User: The target is a bacterial HTH crp-type domain-containing protein, possibly just one domain of it, and the binder is an antibody Fv.

Target sequence: MIQLIEQVTFQKLDQRLAAILLRRGPALHTTHQQLADELGSVREVISRLLNDFKEQGAVAVERGKIFVLKETILQQIAQTEGDFSH

Starting Fv: VH: EVQLVESGGGLVQPGGSLRLSCVASGLTISKSPMSWVRQAPGKGLEWVSAIQALEGYTYYSDSVKGRFTISRDSSMNTLYLQMDSLRVEDTAVYFCARLVFRPSPTLDFRVVFFAYWGQGTLVTVSS VL: QSVVTQPPSVSAAPGQKVTISCSGGSFKLDFRGVSWYQQLPGTAPKLLIYDYSQRPSGIPDRFSGSKSGTSATLDITGLQTGDEADYYCGTFGSYITKGVFGGGTKLTVL

Here is the predicted structure of the unmutated complex.
């Protein structure tokens, strides 16, 4: 039974959301619920994460729209596992 | 072995300025998210500022925003805290710390924590 | 003034166990996880626990942590006089933009 182990891998939700915003930006016409559905999460968690990105200066969030303000912040978030191991 | 050594603390009058340094070994400052944390005498730990790896975006607590500036010098492998318009309430031991991100088996997001700490440098703001 | 609450002090005899709580009230501790730091008298803080329960190399297993609902706890068993220190929980309310520590707990070993 290896399915659970492989599912633990690889990118966490903050990384995956940043990647979607970079791929589909700089202006996304979407809702927090639609992003949650796509990412296998719930709207509340996506809303918290988008607010986190807004506080970092990476995005602006409006009703039904998300704007990428600083791609370099999102690129740093989206990177696979940091270089540091302990 | 990671080692962080702060310096530049001292006695300064209110309204004055001071620059703290944190020299790193065993890590590369420009590739490391870093933070300053302070502790007033007899009080708890207070987060002050942080700087991201690579592009170096900076963040500040509300108590120091507009007065303090975090920066780094890759050639000297050194983190700085420029403190301007100092107040008596800025009196504290200032610690340099390296932040680490790890995936969490139980949370949806990577966790972050203060993995390595320097020994601190004392700043006293007094008339 | 910390929104993250710890008891101000705890005490127990050598060999006993103490539990230190860390509660955020309305501050959500589960965004970036909870870590615990030991500060021995006159020294810098040292990481004890990260992500609620993960122990870095070199930390003895008599230090353990757990997530408890919206709170976190640190357990110290087999208390030694050398465990007498201040203990802080810490987290970030956002990526690395809103670091916060609990008010700290002074552990006395009697």
């Amino acid at each position: 039974m290896i399915q659970l182990i492989e599912q633990v891998t690889f990118q966490k939700l903050d990384q995956r959301l940043a990647a979607i915003l970079l791929r589909r930006g700089p202006a996304l016409h979407t809702t927090h619920q639609q992003l949650a559905d796509e990412l296998g999460s719930v709207r509340e968690v996506i809303s918290r994460l988008l607010n986190d990105f807004k506080e970092q200066g990476a995005v602006a969030v409006e009703r039904g729209k998300i704007f990428v303000l600083k791609e370099t912040i999102l690129q740093q978030i989206a990177q696979t596992e940091g270089d540091f191991s302990h | 072995e990671v080692q962080l050594v702060e310096s530049g603390g001292g006695l300064v009058q209110p309204g004055g300025s001071l620059r703290l340094s944190c020299v790193a070994s065993g890590l590369t400052i420009s590739k490391s998210p870093m933070s300053w944390v302070r502790q007033a005498p007899g009080k708890g730990l207070e987060w002050v500022s942080a700087i991201q790896a690579l592009e170096g975006y900076t963040y500040y607590s509300d108590s120091v925003k507009g007065r303090f500036t975090i920066s780094r010098d890759s050639s000297m492998n050194t983190l700085y805290l420029q403190m301007d318009s100092l107040r008596v309430e800025d009196t504290a031991v200032y610690f340099c710390a390296r932040l680490v991100f790890r995936p969490s088996p139980t949370l949806d997001f990577r966790v972050v924590f203060f993995a390595y700490w320097g020994q601190g440098t004392l700043v006293t703001v007094s008339s | 003034q910390s929104v993250v609450t710890q008891p101000p002090s705890v005490s127990a005899a050598p060999g006993q166990k103490v539990t230190i709580s860390c509660s955020g009230g309305s501050f959500k501790l589960d965004f970036r996880g909870v870590s615990w730091y030991q500060q021995l008298p006159g020294t810098a803080p040292k990481l004890l626990i990260y992500d609620y329960s993960q122990r870095p190399s070199g930390i003895p297993d008599r230090f353990s942590g757990s997530k408890s609902g919206t709170s976190a706890t640190l357990d110290i068993t087999g208390l030694q006089t050398g465990d007498e220190a201040d203990y802080y929980c810490g987290t970030f309310g956002s990526y690395i933009t809103k670091g916060v520590f609990g008010g700290g707990t002074k552990l006395t070993v009697l």

Where do they meet?

Expert: The site spans helices and loops, including target Lys12 to Gln15, Val45 to Gln56, and the stretch from Lys70 into the C-terminal tail. All structures and outcomes here are predictions, with no affinity measurements behind them. Numbering is sequential along each chain and follows no antibody scheme. Each variant is compared with the incumbent, the best design so far.

User: Light-chain Tyr95 rests against target Gln56, and its backbone hydrogen-bonds to Asp52. What does Tyr95Asn do?

Expert: It comes out behind in the prediction. No reliable pose emerges, so I can only infer that the small amide fails to replace the ring's packing.

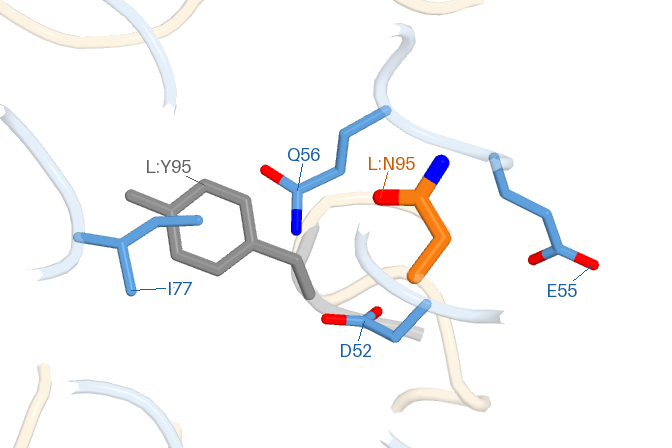
Light-chain Tyr95Asn is overlaid on the earlier pose near target Asp52 and Gln56, with the old side chain gray, the new one orange and target residues blue. The close-ups each come from a single predicted structure, whose polar contacts are dashed; a bond that most other predictions lack is treated as absent in the text.

User: What about heavy-chain Tyr57Glu? The tyrosine touches target Lys70 and Ile73 and hydrogen-bonds to Thr72.

Expert: The mutation is predicted to be neutral, and the incumbent stays. The variant's placement is uncertain, so contacts cannot explain why losing the ring is tolerated.

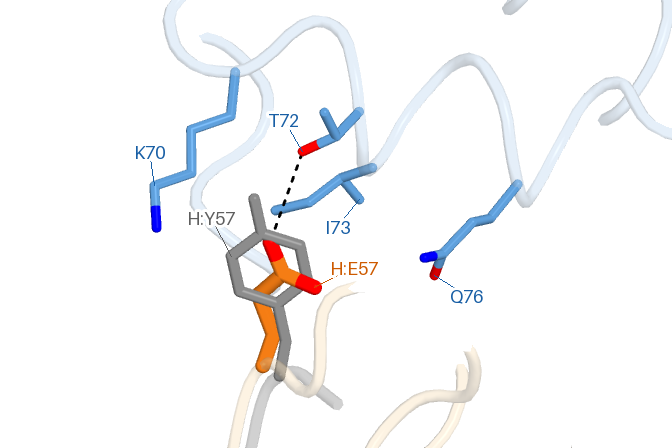
Heavy-chain Tyr57Glu is shown with target Lys70, Thr72 and Ile73.

User: Heavy-chain Ser104 hydrogen-bonds through its backbone to target Lys12. How does Ser104Glu fare?

Expert: It is predicted to destabilize the complex, and yields no dependable pose. An acid near lysine sounds attractive, but this part of CDR-H3 may need a small residue to keep its shape.

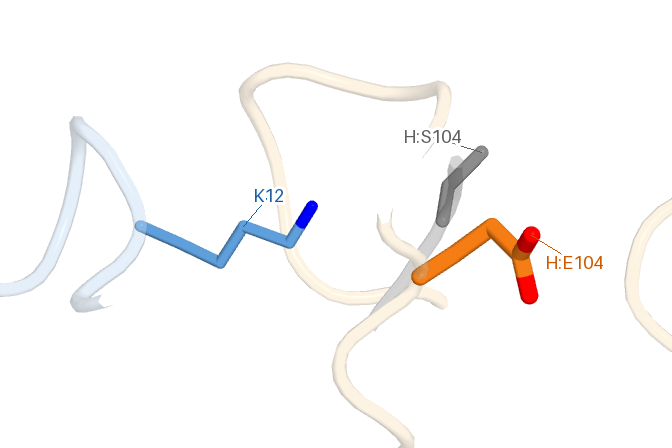
Heavy-chain Ser104Glu appears beside target Lys12.

User: And heavy-chain Tyr116Trp, where the tyrosine lies against target Phe84?

Expert: It comes out level in the prediction and is not kept. Tryptophan also meets target Phe84, whose backbone gains a hydrogen bond from heavy-chain Arg102. The larger ring apparently does much the same job.

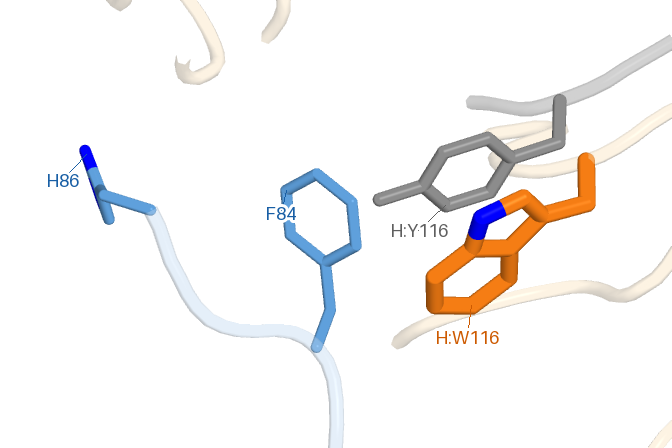
Heavy-chain Tyr116Trp is drawn with target Phe84 and His86.

User: Light-chain Phe31 contacts target Arg48, Leu49 and Asp52, while light-chain Tyr95 meets target Asp52 and Gln56. What happens with Phe31Tyr/Tyr95Arg?

Expert: The pair is predicted to be deleterious, with no well-defined pose. Losing the Tyr95 ring would fit the earlier asparagine result, but the added hydroxyl at position 31 could also contribute.

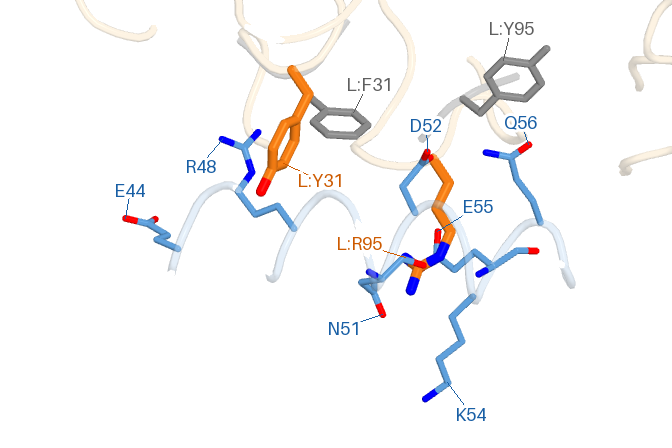
Light-chain Phe31Tyr/Tyr95Arg is overlaid on the earlier pose near target Arg48, Asp52 and Gln56.

User: What if heavy-chain Tyr116Arg replaces the ring touching target Phe84?

Expert: The prediction is essentially unchanged, so the starting design remains the incumbent. Arginine finds no lasting target contact, which suggests that the aromatic packing here contributes little.

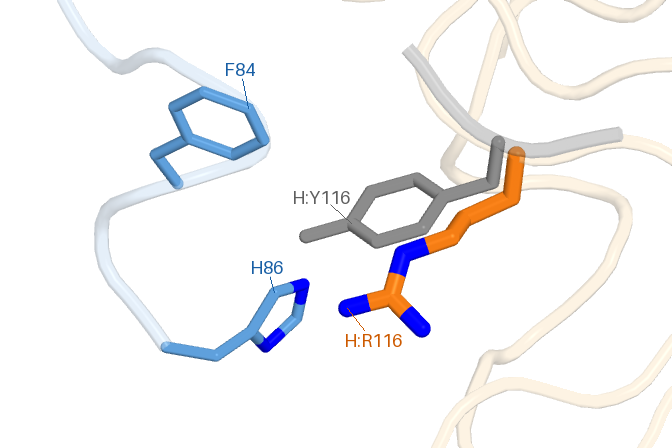
Heavy-chain Tyr116Arg is shown with target Phe84 and His86.

User: Heavy-chain Arg110 forms a salt bridge with target Asp14, touches Lys12 and Gln15, and hydrogen-bonds to the Ile77 backbone. What does Arg110Lys do?

Expert: The modelled interface improves greatly, making this the incumbent. Lysine gives up the salt bridge but holds target Asp14 through its own backbone, stays against Gln15, and hydrogen-bonds to the backbones of Ile77 and Gln79. Its compact ammonium group may fit among those carbonyls better than arginine's broad, flat guanidinium.

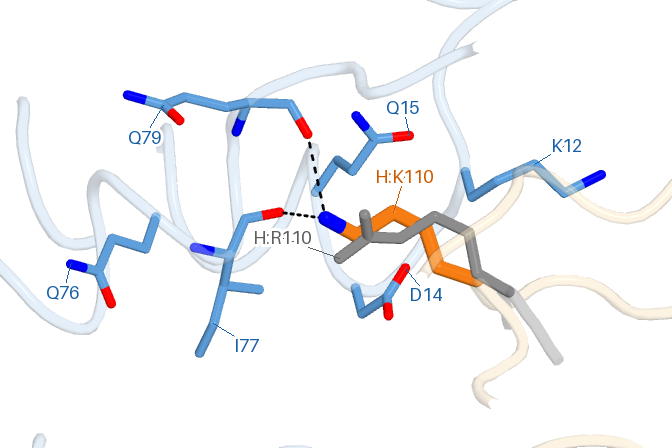
Heavy-chain Arg110Lys appears among target Asp14, Gln15, Ile77 and Gln79.

User: How about heavy-chain Arg102Lys/light-chain Thr97Gln? The arginine hydrogen-bonds to the target Gly82 backbone, and the threonine touches target Gln56.

Expert: This variant comes out far behind in the prediction and cannot be placed reliably. Lysine might lose the hold on the tail, or glutamine might crowd its neighbours, but the effects cannot be separated.

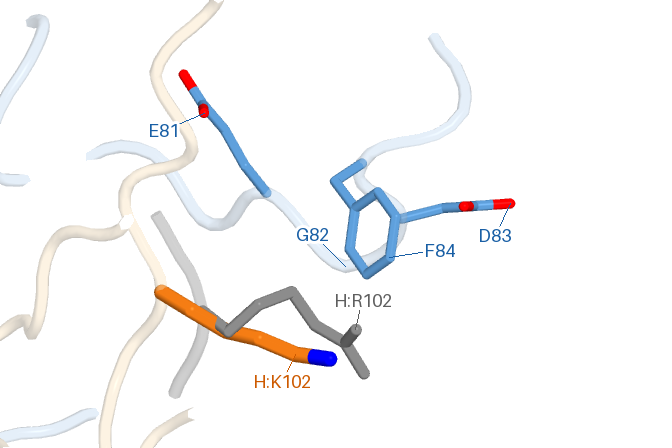
Heavy-chain Arg102Lys is overlaid on the earlier pose beside target Glu81 to Phe84.

User: Heavy-chain Glu55 sits against target Thr72. What follows from Glu55Asn?

Expert: The modelled interface deteriorates. Asparagine only grazes target Thr72, Ile73 and Gln76, so the glutamate's extra reach or its charge probably helps.

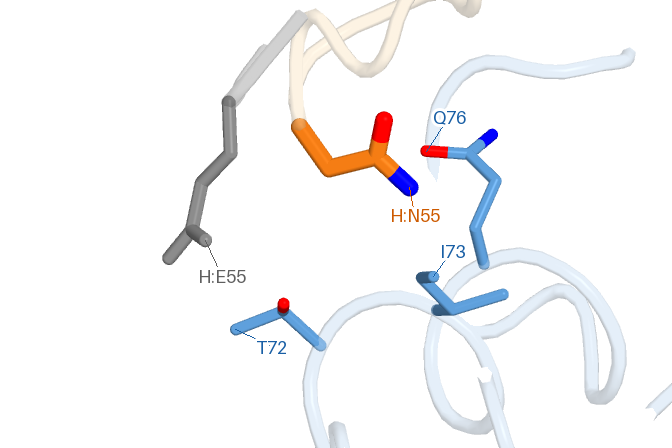
Heavy-chain Glu55Asn is drawn with target Thr72, Ile73 and Gln76.

User: And heavy-chain Val100Lys/Phe101Asn? The valine leans on target Phe84, while the phenylalanine just brushes Glu81.

Expert: Together they are predicted to stabilize the complex greatly, and both are carried forward. The lysine hydrogen-bonds to the target Ser85 backbone and lies against His86, while the asparagine hydrogen-bonds to Glu81. Heavy-chain Val2 also reaches target His86.

Polar side chains seem to suit this acidic tail, enough to outweigh losing the heavy-chain Tyr57 hydrogen bond to target Thr72 and the light-chain Asp30 salt bridge to target Arg48. Neither mutation can be credited alone.

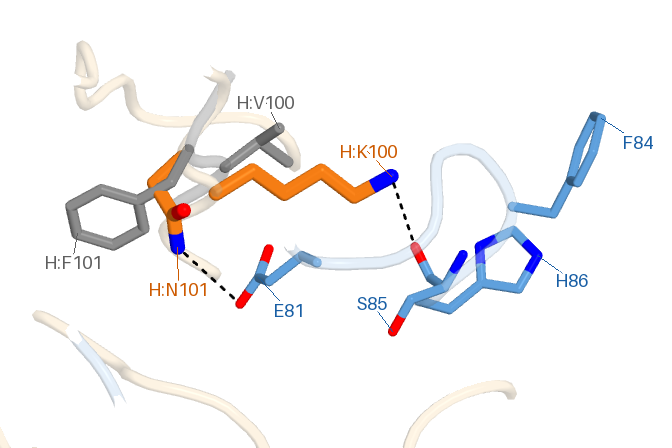
Heavy-chain Val100Lys/Phe101Asn is shown with target Glu81, Phe84, Ser85 and His86.

User: Heavy-chain Gln52 hydrogen-bonds to target Gln56, and heavy-chain Asp108 pairs backbone to backbone with target Leu13. How does Gln52Arg/Asp108Leu fare?

Expert: It is predicted to be deleterious. Arginine hydrogen-bonds to target Gln56 and Gln76 and touches Ile73, but leucine loses the backbone pairing and scarcely reaches target Val45. Contacts with target His86 also disappear. These losses may outweigh the gains, which include a salt bridge from heavy-chain Glu55 to target Lys70.

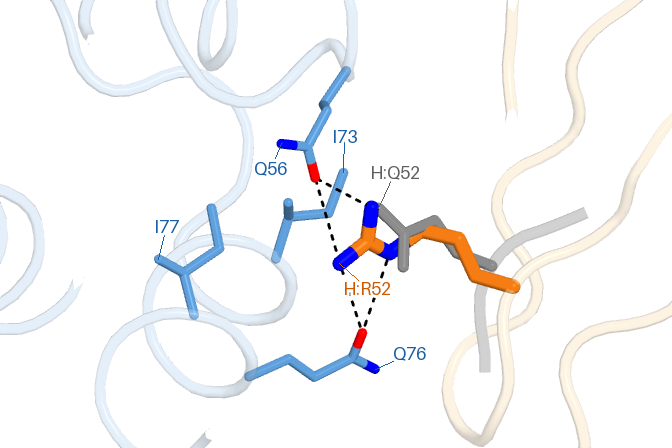
Heavy-chain Gln52Arg appears with target Gln56, Ile73 and Gln76.

User: The backbone of heavy-chain Ala53 hydrogen-bonds to target Gln76. What about Ala53Pro?

Expert: It is predicted to be neutral and is not adopted. Proline, which has no backbone NH, rests against target Gln76 without the hydrogen bond, perhaps an even trade.

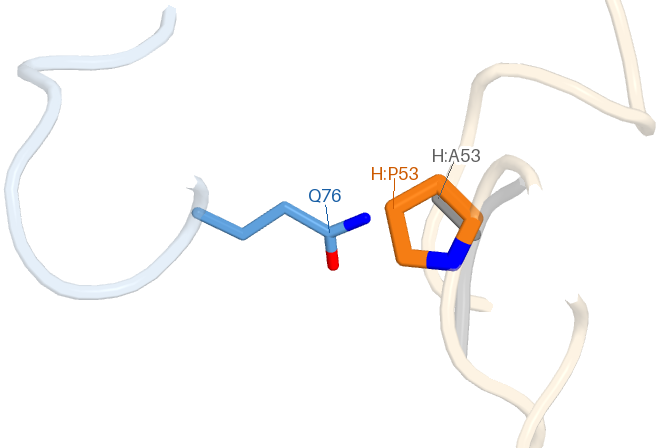
Heavy-chain Ala53Pro is drawn beside target Gln76.

User: Light-chain Arg32 forms salt bridges with target Asp14 and Asp52. What does Arg32Tyr do?

Expert: The modelled interface deteriorates sharply. Tyrosine touches and hydrogen-bonds to target Asp52, but both salt bridges are gone. A neutral ring probably cannot replace a positive charge that links acids on separate helices.

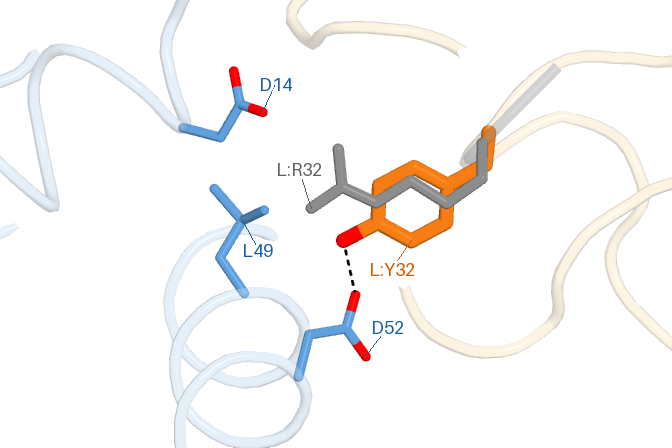
Light-chain Arg32Tyr is shown with target Asp14, Leu49 and Asp52.

User: What about heavy-chain Gln52Arg alone, replacing the glutamine bonded to target Gln56?

Expert: It finishes about level in the prediction, leaving the incumbent in place. Arginine again reaches target Gln56, Ile73 and Gln76, with no net benefit. This points to heavy-chain Asp108Leu as the likely liability in the earlier pair.

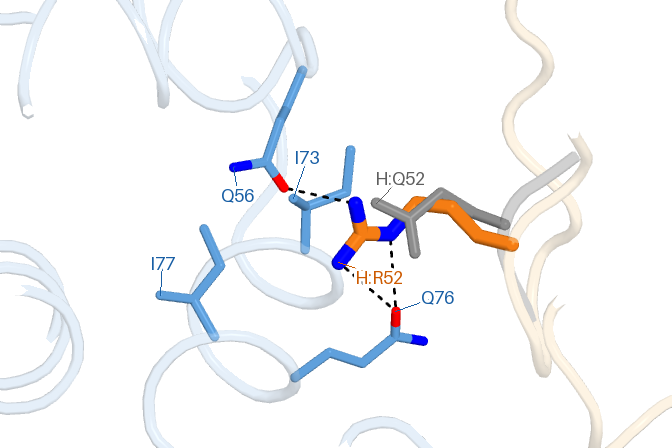
Heavy-chain Gln52Arg is drawn among target Gln56, Ile73, Gln76 and Ile77.

User: Heavy-chain Tyr59 lies against target Gln56 and hydrogen-bonds to its backbone. Heavy-chain Lys110 contacts target Asp14 and Gln15 and the backbones of Gln76, Ile77 and Gln79. What happens with Tyr59Thr/Lys110Asp?

Expert: The pair is predicted to destabilize the complex severely, and no trustworthy pose results. Aspartate's side chain cannot donate hydrogen bonds to carbonyls and may repel target Asp14, while threonine lacks the ring's reach. Either or both could be responsible.

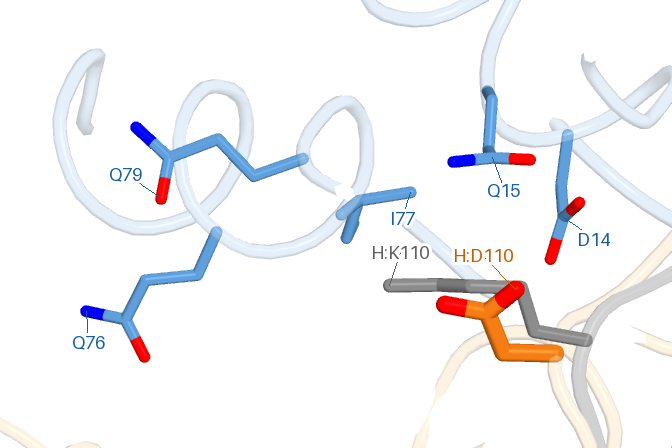
Heavy-chain Lys110Asp is overlaid on the earlier pose near target Asp14, Gln76, Ile77 and Gln79.

User: And heavy-chain Lys110Phe, replacing that same lysine between target Asp14 and the backbone around Ile77?

Expert: It comes out ahead in the prediction and becomes the incumbent. Phenylalanine keeps the backbone hydrogen bond to target Asp14 and nestles against Lys12, Gln15, Thr80, Glu81 and Gly82. Heavy-chain Arg98 gains a salt bridge to target Asp83 and a hydrogen bond to Ser85. The ring may fill the space between the target's Lys12 region and its tail well enough to repay the lost lysine bonds.

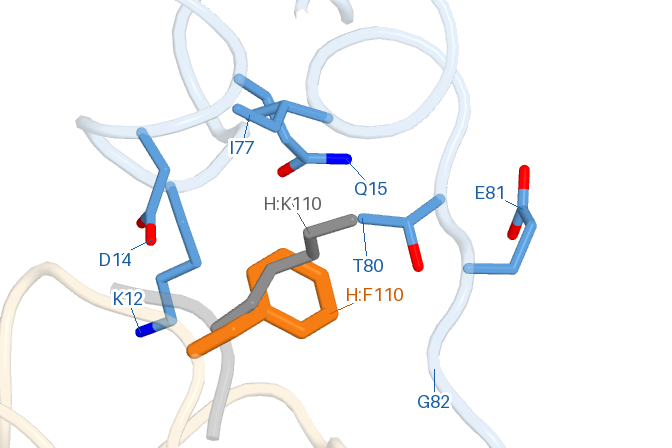
Heavy-chain Lys110Phe appears among target Lys12, Gln15, Thr80, Glu81 and Gly82.

User: With that ring against target Lys12, Gln15 and Thr80 to Gly82, what does heavy-chain Phe110Arg do?

Expert: It is predicted to be strongly deleterious. Arginine keeps the backbone bond to target Asp14 and touches Lys12, Gln15 and Phe84, but leaves Thr80 to Gly82. Heavy-chain Lys100 and Asn101 also lose hydrogen bonds to the tail. Since both lysine and phenylalanine outdo arginine in the predictions, fit probably matters more here than positive charge.

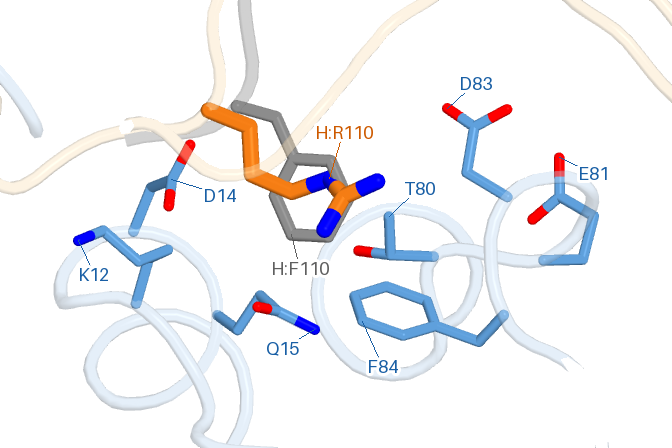
Heavy-chain Phe110Arg is shown with target Lys12, Gln15, Thr80 and Phe84.

User: Which design is best overall?

Expert: The one carrying heavy-chain Val100Lys/Phe101Asn/Arg110Phe, all in CDR-H3. It comes out far ahead of the start in the prediction, with a confidently modelled interface.

Final Fv: VH: EVQLVESGGGLVQPGGSLRLSCVASGLTISKSPMSWVRQAPGKGLEWVSAIQALEGYTYYSDSVKGRFTISRDSSMNTLYLQMDSLRVEDTAVYFCARLKNRPSPTLDFFVVFFAYWGQGTLVTVSS VL: QSVVTQPPSVSAAPGQKVTISCSGGSFKLDFRGVSWYQQLPGTAPKLLIYDYSQRPSGIPDRFSGSKSGTSATLDITGLQTGDEADYYCGTFGSYITKGVFGGGTKLTVL

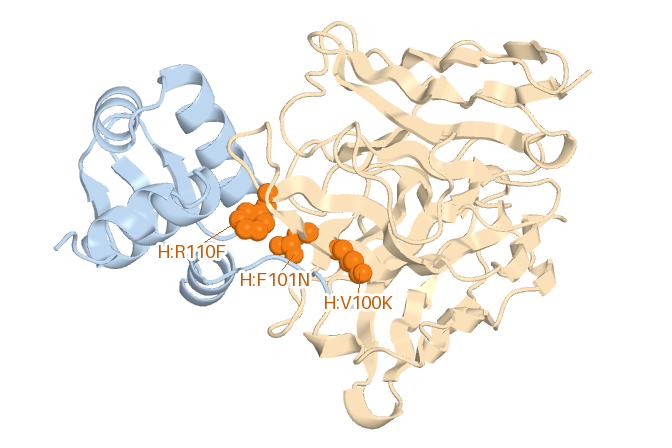
The whole final complex is shown with the target pale blue, the binder pale orange and the side chains that differ from the start as orange spheres.

User: What does this target want from a binder?

Expert: The predictions favor a CDR-H3 that holds both the target's Lys12 to Gln15 segment and its tail. At heavy-chain position 110 they prefer phenylalanine, which spans the two, then lysine, then arginine. They favor polar partners for the tail, with heavy-chain Lys100 and Asn101 supported as a pair alongside Arg98 and Arg102. Heavy-chain Ser104 and probably Asp108 are worth keeping, even though their hydrogen bonds use the backbone.

On the helices, the predictions favor a positive charge at light-chain Arg32, between target Asp14 and Asp52. They also favor the light-chain Tyr95 ring against target Gln56, and heavy-chain Glu55 over asparagine beside target Thr72.

The changes to avoid are tyrosine at light-chain 32, asparagine at light-chain 95, glutamate at heavy-chain 104 and probably leucine at heavy-chain 108. Heavy-chain Arg102Lys and Lys110Asp are suspect, though each appears only alongside another mutation. Heavy-chain positions 52, 53, 57 and 116 tolerate the substitutions tried without predicted gain, so an added contact does not by itself mean stronger predicted binding.